Side-chain replacements in an antibody Fv against a bacterial DUF1330 protein

The target was a bacterial DUF1330 domain-containing protein: MKAYIIGRAIVKDKDKSAQYMPLAKKANEKFGGKYLARGGKYITKEGQEFDRNVIIEFPSFEKAKAAYESEEYKKALSILDDGMERLLVIVEGTE

The starting binder was an Fv, with heavy (HC) and light (LC) chains each numbered sequentially: VH: EVQLVQSGAEVKKPGESLRISCKGSGYTDIGAKISWVRQMPGKGLEWMGRINIEFSIINYSPSFQGHVTLSADKSISTAYLQWSSLKASDTAIYYCARSTQRFFSAFQSWGQGTLVTVSS VL: DIQMTQSPSSLSASVGDRVTITCRASQSVKRFVNWYQQKPGKAPKLLIYAANIRYSGVPSRFSGRLSGTDFTLTISSLQPEDFATYYCQQRGSSRTTFGQGTKVEIK

Predicted structure:
Amino acid sequence: MKAYIIGRAIVKDKDKSAQYMPLAKKANEKFGGKYLARGGKYITKEGQEFDRNVIIEFPSFEKAKAAYESEEYKKALSILDDGMERLLVIVEGTE
Amino acid sequence: EVQLVQSGAEVKKPGESLRISCKGSGYTDIGAKISWVRQMPGKGLEWMGRINIEFSIINYSPSFQGHVTLSADKSISTAYLQWSSLKASDTAIYYCARSTQRFFSAFQSWGQGTLVTVSS
Amino acid sequence: DIQMTQSPSSLSASVGDRVTITCRASQSVKRFVNWYQQKPGKAPKLLIYAANIRYSGVPSRFSGRLSGTDFTLTISSLQPEDFATYYCQQRGSSRTTFGQGTKVEIK
Repeated sequence: MKAYIIGRAIVKDKDKSAQYMPLAKKANEKFGGKYLARGGKYITKEGQEFDRNVIIEFPSFEKAKAAYESEEYKKALSILDDGMERLLVIVEGTE
Repeated sequence: EVQLVQSGAEVKKPGESLRISCKGSGYTDIGAKISWVRQMPGKGLEWMGRINIEFSIINYSPSFQGHVTLSADKSISTAYLQWSSLKASDTAIYYCARSTQRFFSAFQSWGQGTLVTVSS
Repeated sequence: DIQMTQSPSSLSASVGDRVTITCRASQSVKRFVNWYQQKPGKAPKLLIYAANIRYSGVPSRFSGRLSGTDFTLTISSLQPEDFATYYCQQRGSSRTTFGQGTKVEIK
């Protein structure tokens, strides 16, 4: 079963965010992550506004978890620090 | 829900050192941070600084930079606030507060406070 | 640093009154303003985060609003247990700041 990381963010610090993004991409791709949406055009229909929306497809739930828990991703998070406020979830797909 | 338990009240003299603690039941959220907040007698809340325990990233308020040291021991889920040389003006209640991304870094949980009295 | 100018510094009101407390940020903080309640001798408690979202367990008589850099906390019908000091806080930058506080006294 495929799995997905869905992230929604509000950018607070442009410089920290800019350093985080390529490190996060590299970390997620190492575990088979494929970006389906990465901060592109969006329309908020209901609920709170976010600046940036991300969807990453993984070959399995285990791979998505491993990416988030990886040392590479932890390094990216340490650089991000408080540069974004975000909600992030790992969900199982339907296949 | 994480509960924060702070160390007990302290009575000190000017020039003495002090370390107070803030223990949580677990800091499992990678983005969780502990802030320290001073409240002088009859006064408002003043943010002193914050530590991300997982990464040991520390941010100080300019008013407290160089006067206090923040640290943590991740293995026992404890954050510390430390003075190398207390002043009488350090007499206050000190709170620790936890923030996470879940509530957009609001201070969702607070310790009970530690009264520090510094007098001759 | 971003200043939060909170007003009034104190007010007296009767049970059932509508109470409004305001904070103005010295520069943009987007929606990153929180409101706390502190009773004498107790730690503060979170009421409102992200300008207008009530924290878990907070009664619906508490509401938040934002317009630009102006933020308000409203208690629609003051209750006896709402006697407290209220603080706003900005989290729009890495160096957070609090307003000076508003003491709400019941007549």

All structures and outcomes here were computed predictions, and none was a laboratory measurement.

The first candidate was HC S105R + LC S94M. In CDR-H3, HC S105 hydrogen-bonded to target E85, while LC S94 in CDR-L3 grazed target D82. Judged against the template (the best design so far), its predicted hold was far looser. The arginine formed salt bridges with target D82 and E85 and the methionine rested on D82, but HC Q101 lost its hydrogen bonds to the backbone of target M84 and R86. Added bulk may have disturbed CDR-H3, though neither replacement was isolated.

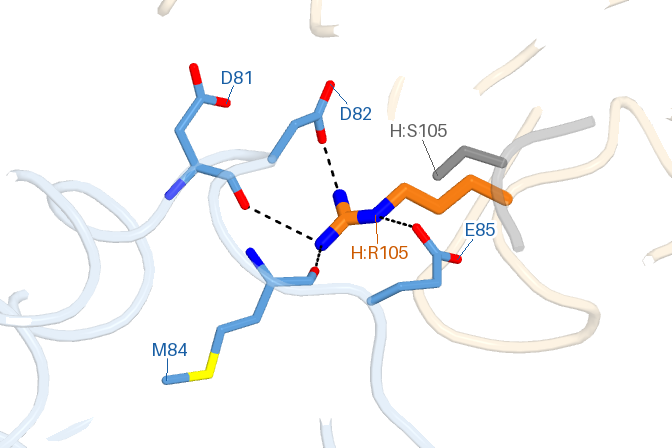
HC S105R is shown near target D81, D82, M84 and E85, with the old side chain gray, the new one orange and target residues blue. These views use one predicted model apiece and draw its polar contacts as dashes; the text counts only contacts that most of the models share.

Next, HC G31N changed a CDR-H1 glycine that had no consistent contact with the target. No net effect on binding was predicted, and the template stayed. The asparagine only brushed target Y68 and L77, and HC K33 lost its salt bridge to target D81, which suggested that this bridge was dispensable.

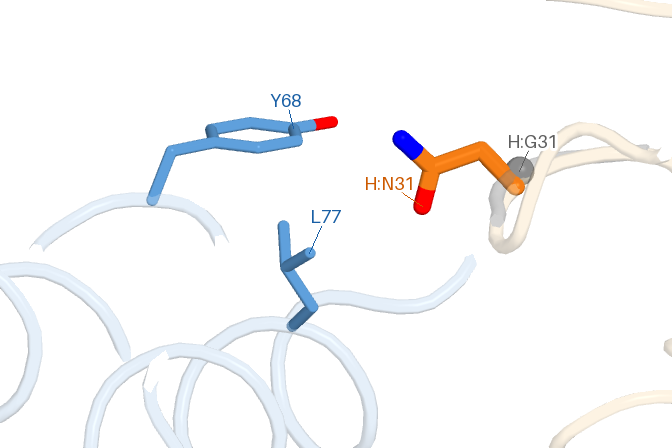
HC G31N is shown beside target Y68 and L77.

LC F32D + LC R91Q altered CDR-L1 and CDR-L3. LC F32 lay against target I10, K12 and E85, and LC R91 made a backbone hydrogen bond to K12 while holding a like charge near it. With both replacements, the binder was expected to bind worse. The glutamine kept the backbone bond, but the aspartate scarcely reached K12 and E85. Losing the ring's packing was a plausible cause, and could have masked any benefit at LC 91.

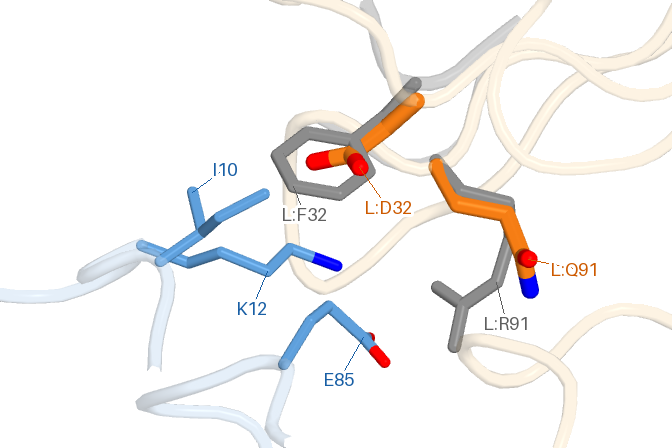
LC F32D + LC R91Q is shown with target I10, K12 and E85.

In HC F104A + LC I53F, the CDR-H3 phenylalanine had rested on target F50 and L87, and the CDR-L2 isoleucine had skimmed target Q48. Relative to the template, the pair greatly weakened the predicted association. The binder could not be placed reliably, so its new contacts were unknown. Alanine probably left a hydrophobic patch uncovered, although the larger residue at LC 53 may also have mattered.

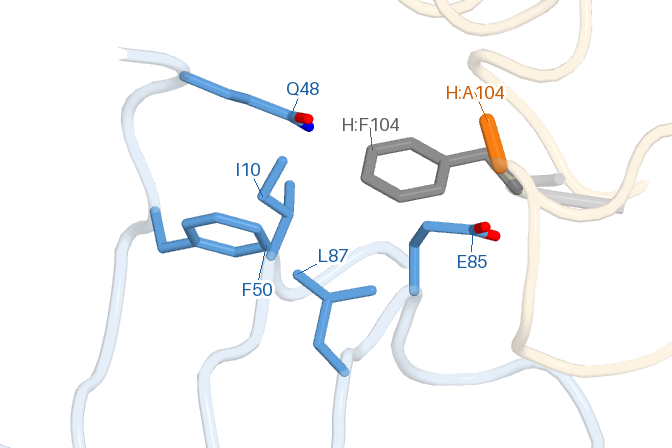
HC F104A is shown with target I10, Q48, F50, E85 and L87.

HC F55Y + HC S105M changed the CDR-H2 ring that sat on the target helix at K74, L77 and S78, along with the serine bonded to target E85. This candidate was predicted to perform far worse than the template, and its position on the target was uncertain. Methionine could not reproduce the serine's hydrogen bond, and tyrosine added a hydroxyl to a packing ring. Either might have been responsible.

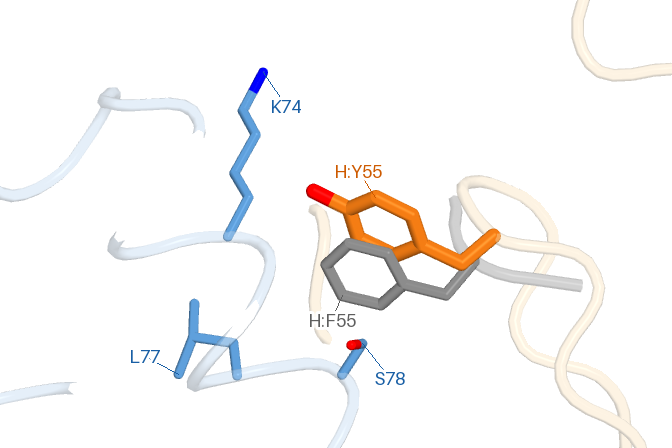
HC F55Y, laid onto the earlier design's pose, is shown with target K74, L77 and S78.

HC F55N then replaced the same ring on the helix, this time alone. The modelled hold was much looser than the template's. Asparagine kept only a faint contact with target S78, and new polar interactions from HC K33 to the target D81 backbone and from LC R91 to target D82 did not compensate. The helix apparently needed a broad nonpolar face against its leucine and the hydrocarbon stem of its lysine.

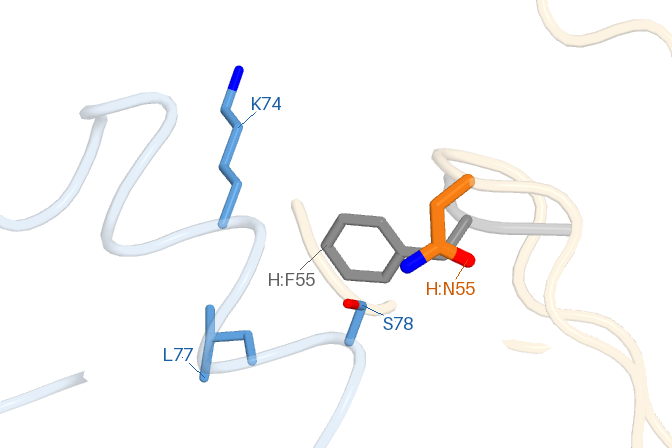
HC F55N is shown against target K74, L77 and S78.

HC S105K put a lysine in place of the serine bonded to target E85. A severe impairment of binding was predicted, with no dependable placement of the binder. A positive charge might have seemed suited to this acidic patch, yet arginine, methionine and lysine had now all appeared in much poorer candidates. The position likely had room only for a short side chain.

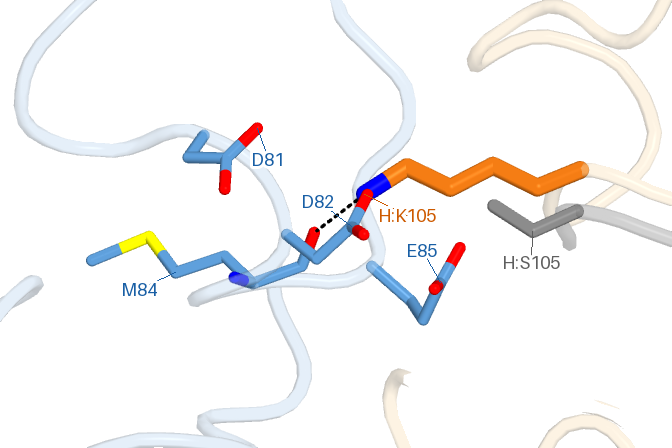
HC S105K is shown near target D81, D82, M84 and E85.

LC F32Y + LC G92L modified the ring lying on target I10, K12 and E85 and a CDR-L3 glycine that lightly touched K12. The resulting binder was expected to bind far worse. No trustworthy arrangement of the complex emerged, so the loss could not be assigned to either replacement.

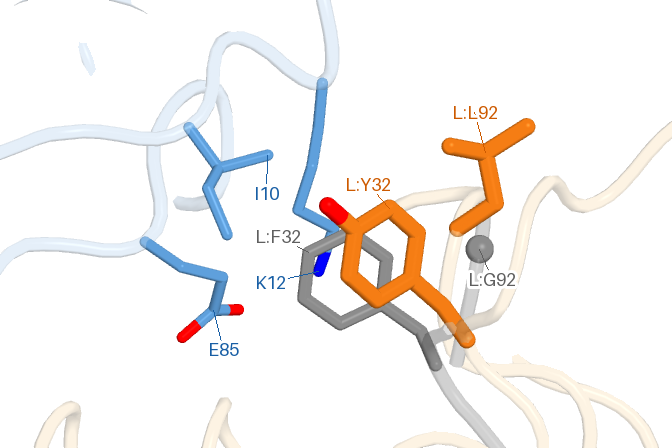
LC F32Y + LC G92L is shown with target I10, K12 and E85.

LC F32Y was then made by itself, adding only a hydroxyl to that ring. It sharply weakened the computed association and again left the binding geometry unresolved. Tyrosine was therefore sufficient for a large loss, and the effect of LC G92L remained unknown. Taken with the aspartate candidate, this suggested a snug site that suited a wholly nonpolar ring.

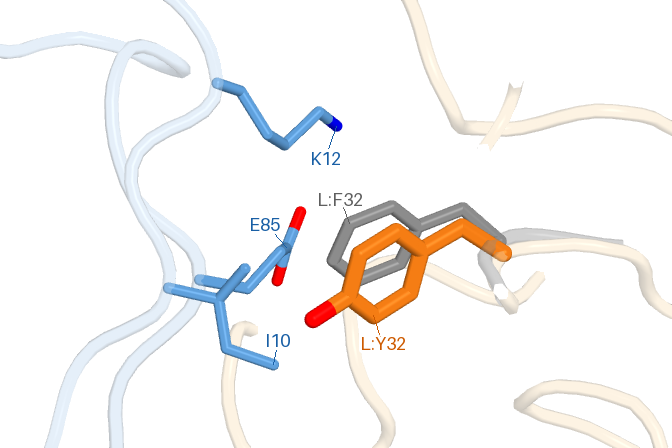
LC F32Y, laid onto the earlier design's pose, is shown with target I10, K12 and E85.

LC I53N + LC G92F changed two residues with marginal contacts, to target Q48 and K12 respectively. This candidate was predicted to perform better and became the new template. The asparagine hydrogen-bonded to Q48, the phenylalanine settled against K12, and HC Q101 gained packing on target E85. An amide suits a glutamine partner and a ring can cover a lysine's stem, so either or both could have helped.

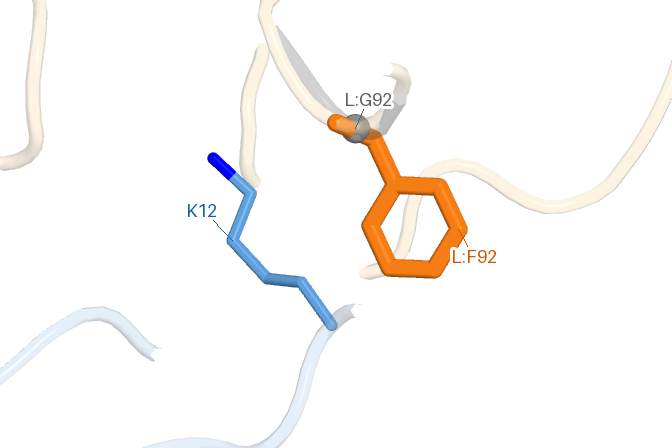
LC G92F is shown beside target K12.

LC R31Q replaced a CDR-L1 arginine that, in the new template, hydrogen-bonded to the backbone of target E49. The predicted hold was neither firmer nor looser, so the arginine was retained. Glutamine made only glancing contact with target I10, Q48 and E49, while HC F104 picked up contact with target L87. The lost bond seemed to be minor or to have been offset.

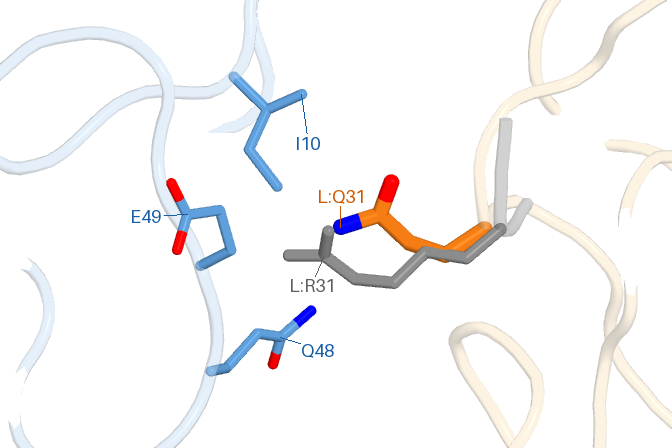
LC R31Q is shown with target I10, Q48 and E49.

HC I30V + HC F104N shortened a CDR-H1 isoleucine resting on target L77 and replaced the ring that now lay across target I10, Q48, F50 and E85. The computed result was a large impairment, and the binder found no reliable seat. Both candidates lacking HC F104 had fared badly, which pointed to a need for its nonpolar bulk, although each carried another replacement.

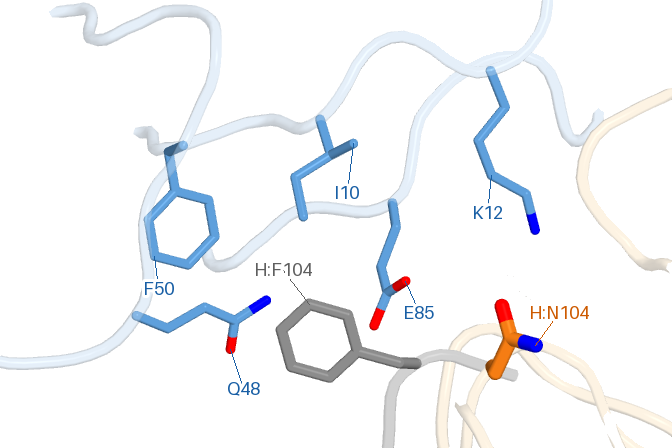
HC F104N is shown with target I10, K12, Q48, F50 and E85.

HC Q101M removed a CDR-H3 amide that hydrogen-bonded to the backbone of target M84 and R86 and leaned on E85. The binder was expected to bind about equally well, and the template was unchanged. Methionine lay loosely along target D81 and M84 through L87 without those bonds. A side chain of similar length evidently sufficed, so losing the same bonds probably did not by itself explain the first candidate's result.

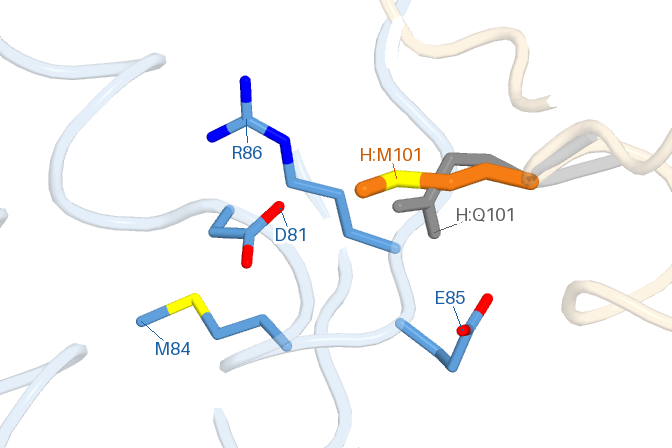
HC Q101M is shown with target D81, M84, E85 and R86.

HC F55W + LC R91P enlarged the ring on target K74, L77 and S78 and replaced the arginine near target K12. The pair weakened the predicted association relative to the template. Proline kept the backbone bond to K12, and HC S105 gained a backbone bond to target E85, but tryptophan packed only on K74. The larger ring probably fitted the helix less well, though proline may also have strained CDR-L3.

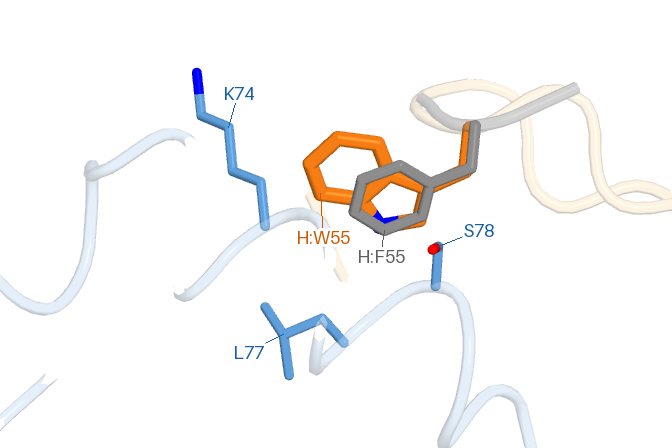
HC F55W is shown against target K74, L77 and S78.

LC R91N changed only that arginine, with its backbone bond to target K12 and its positive charge close by. This candidate was predicted to outperform the template and took its place. Asparagine preserved the bond, and HC S105 again gained a backbone bond to target E85. Relief of charge repulsion was the likely reason. Glutamine and proline had also removed the charge, but in candidates where a second replacement cost aromatic packing.

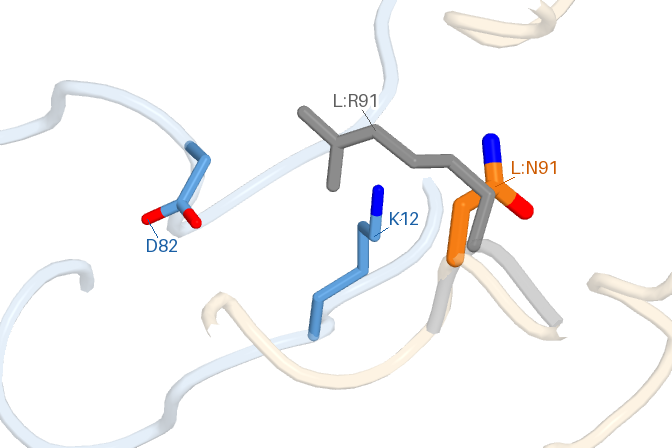
LC R91N is shown with target K12 and D82.

The best design overall carried LC I53N + LC R91N + LC G92F and was predicted to bind far better than the starting Fv, with a confidently modelled interface: VH: EVQLVQSGAEVKKPGESLRISCKGSGYTDIGAKISWVRQMPGKGLEWMGRINIEFSIINYSPSFQGHVTLSADKSISTAYLQWSSLKASDTAIYYCARSTQRFFSAFQSWGQGTLVTVSS VL: DIQMTQSPSSLSASVGDRVTITCRASQSVKRFVNWYQQKPGKAPKLLIYAANNRYSGVPSRFSGRLSGTDFTLTISSLQPEDFATYYCQQNFSSRTTFGQGTKVEIK

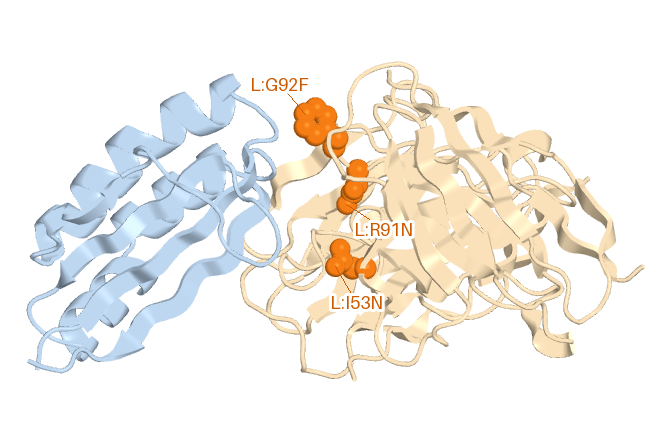
The whole final complex is shown with the target pale blue, the binder pale orange and side chains that differ from the start as orange spheres.

For this target, the predictions favored phenylalanine at HC 55 on the helix bearing K74, L77 and S78, at LC 32 over I10, K12 and E85, and, less certainly, at HC 104 near Q48, F50 and E85. They favored a small hydrogen-bonding serine at HC 105 facing target E85 and a neutral asparagine at LC 91 beside target K12. Phenylalanine at LC 92 and asparagine at LC 53 were favored as a pair, although only the ring's contact persisted in the final model. The salt bridges from HC R50 to target D82 and from LC K30 to target D51, and the packing of HC I57 on target S78 and D81, were present but untested. HC 31, HC 101 and LC 31 tolerated the replacements tried.

The predictions argued against long side chains at HC 105, even those of complementary charge, against a positive charge at LC 91, and against exchanging the phenylalanines at HC 55, HC 104 and LC 32 for small or polar residues. At LC 32, even tyrosine was disfavored.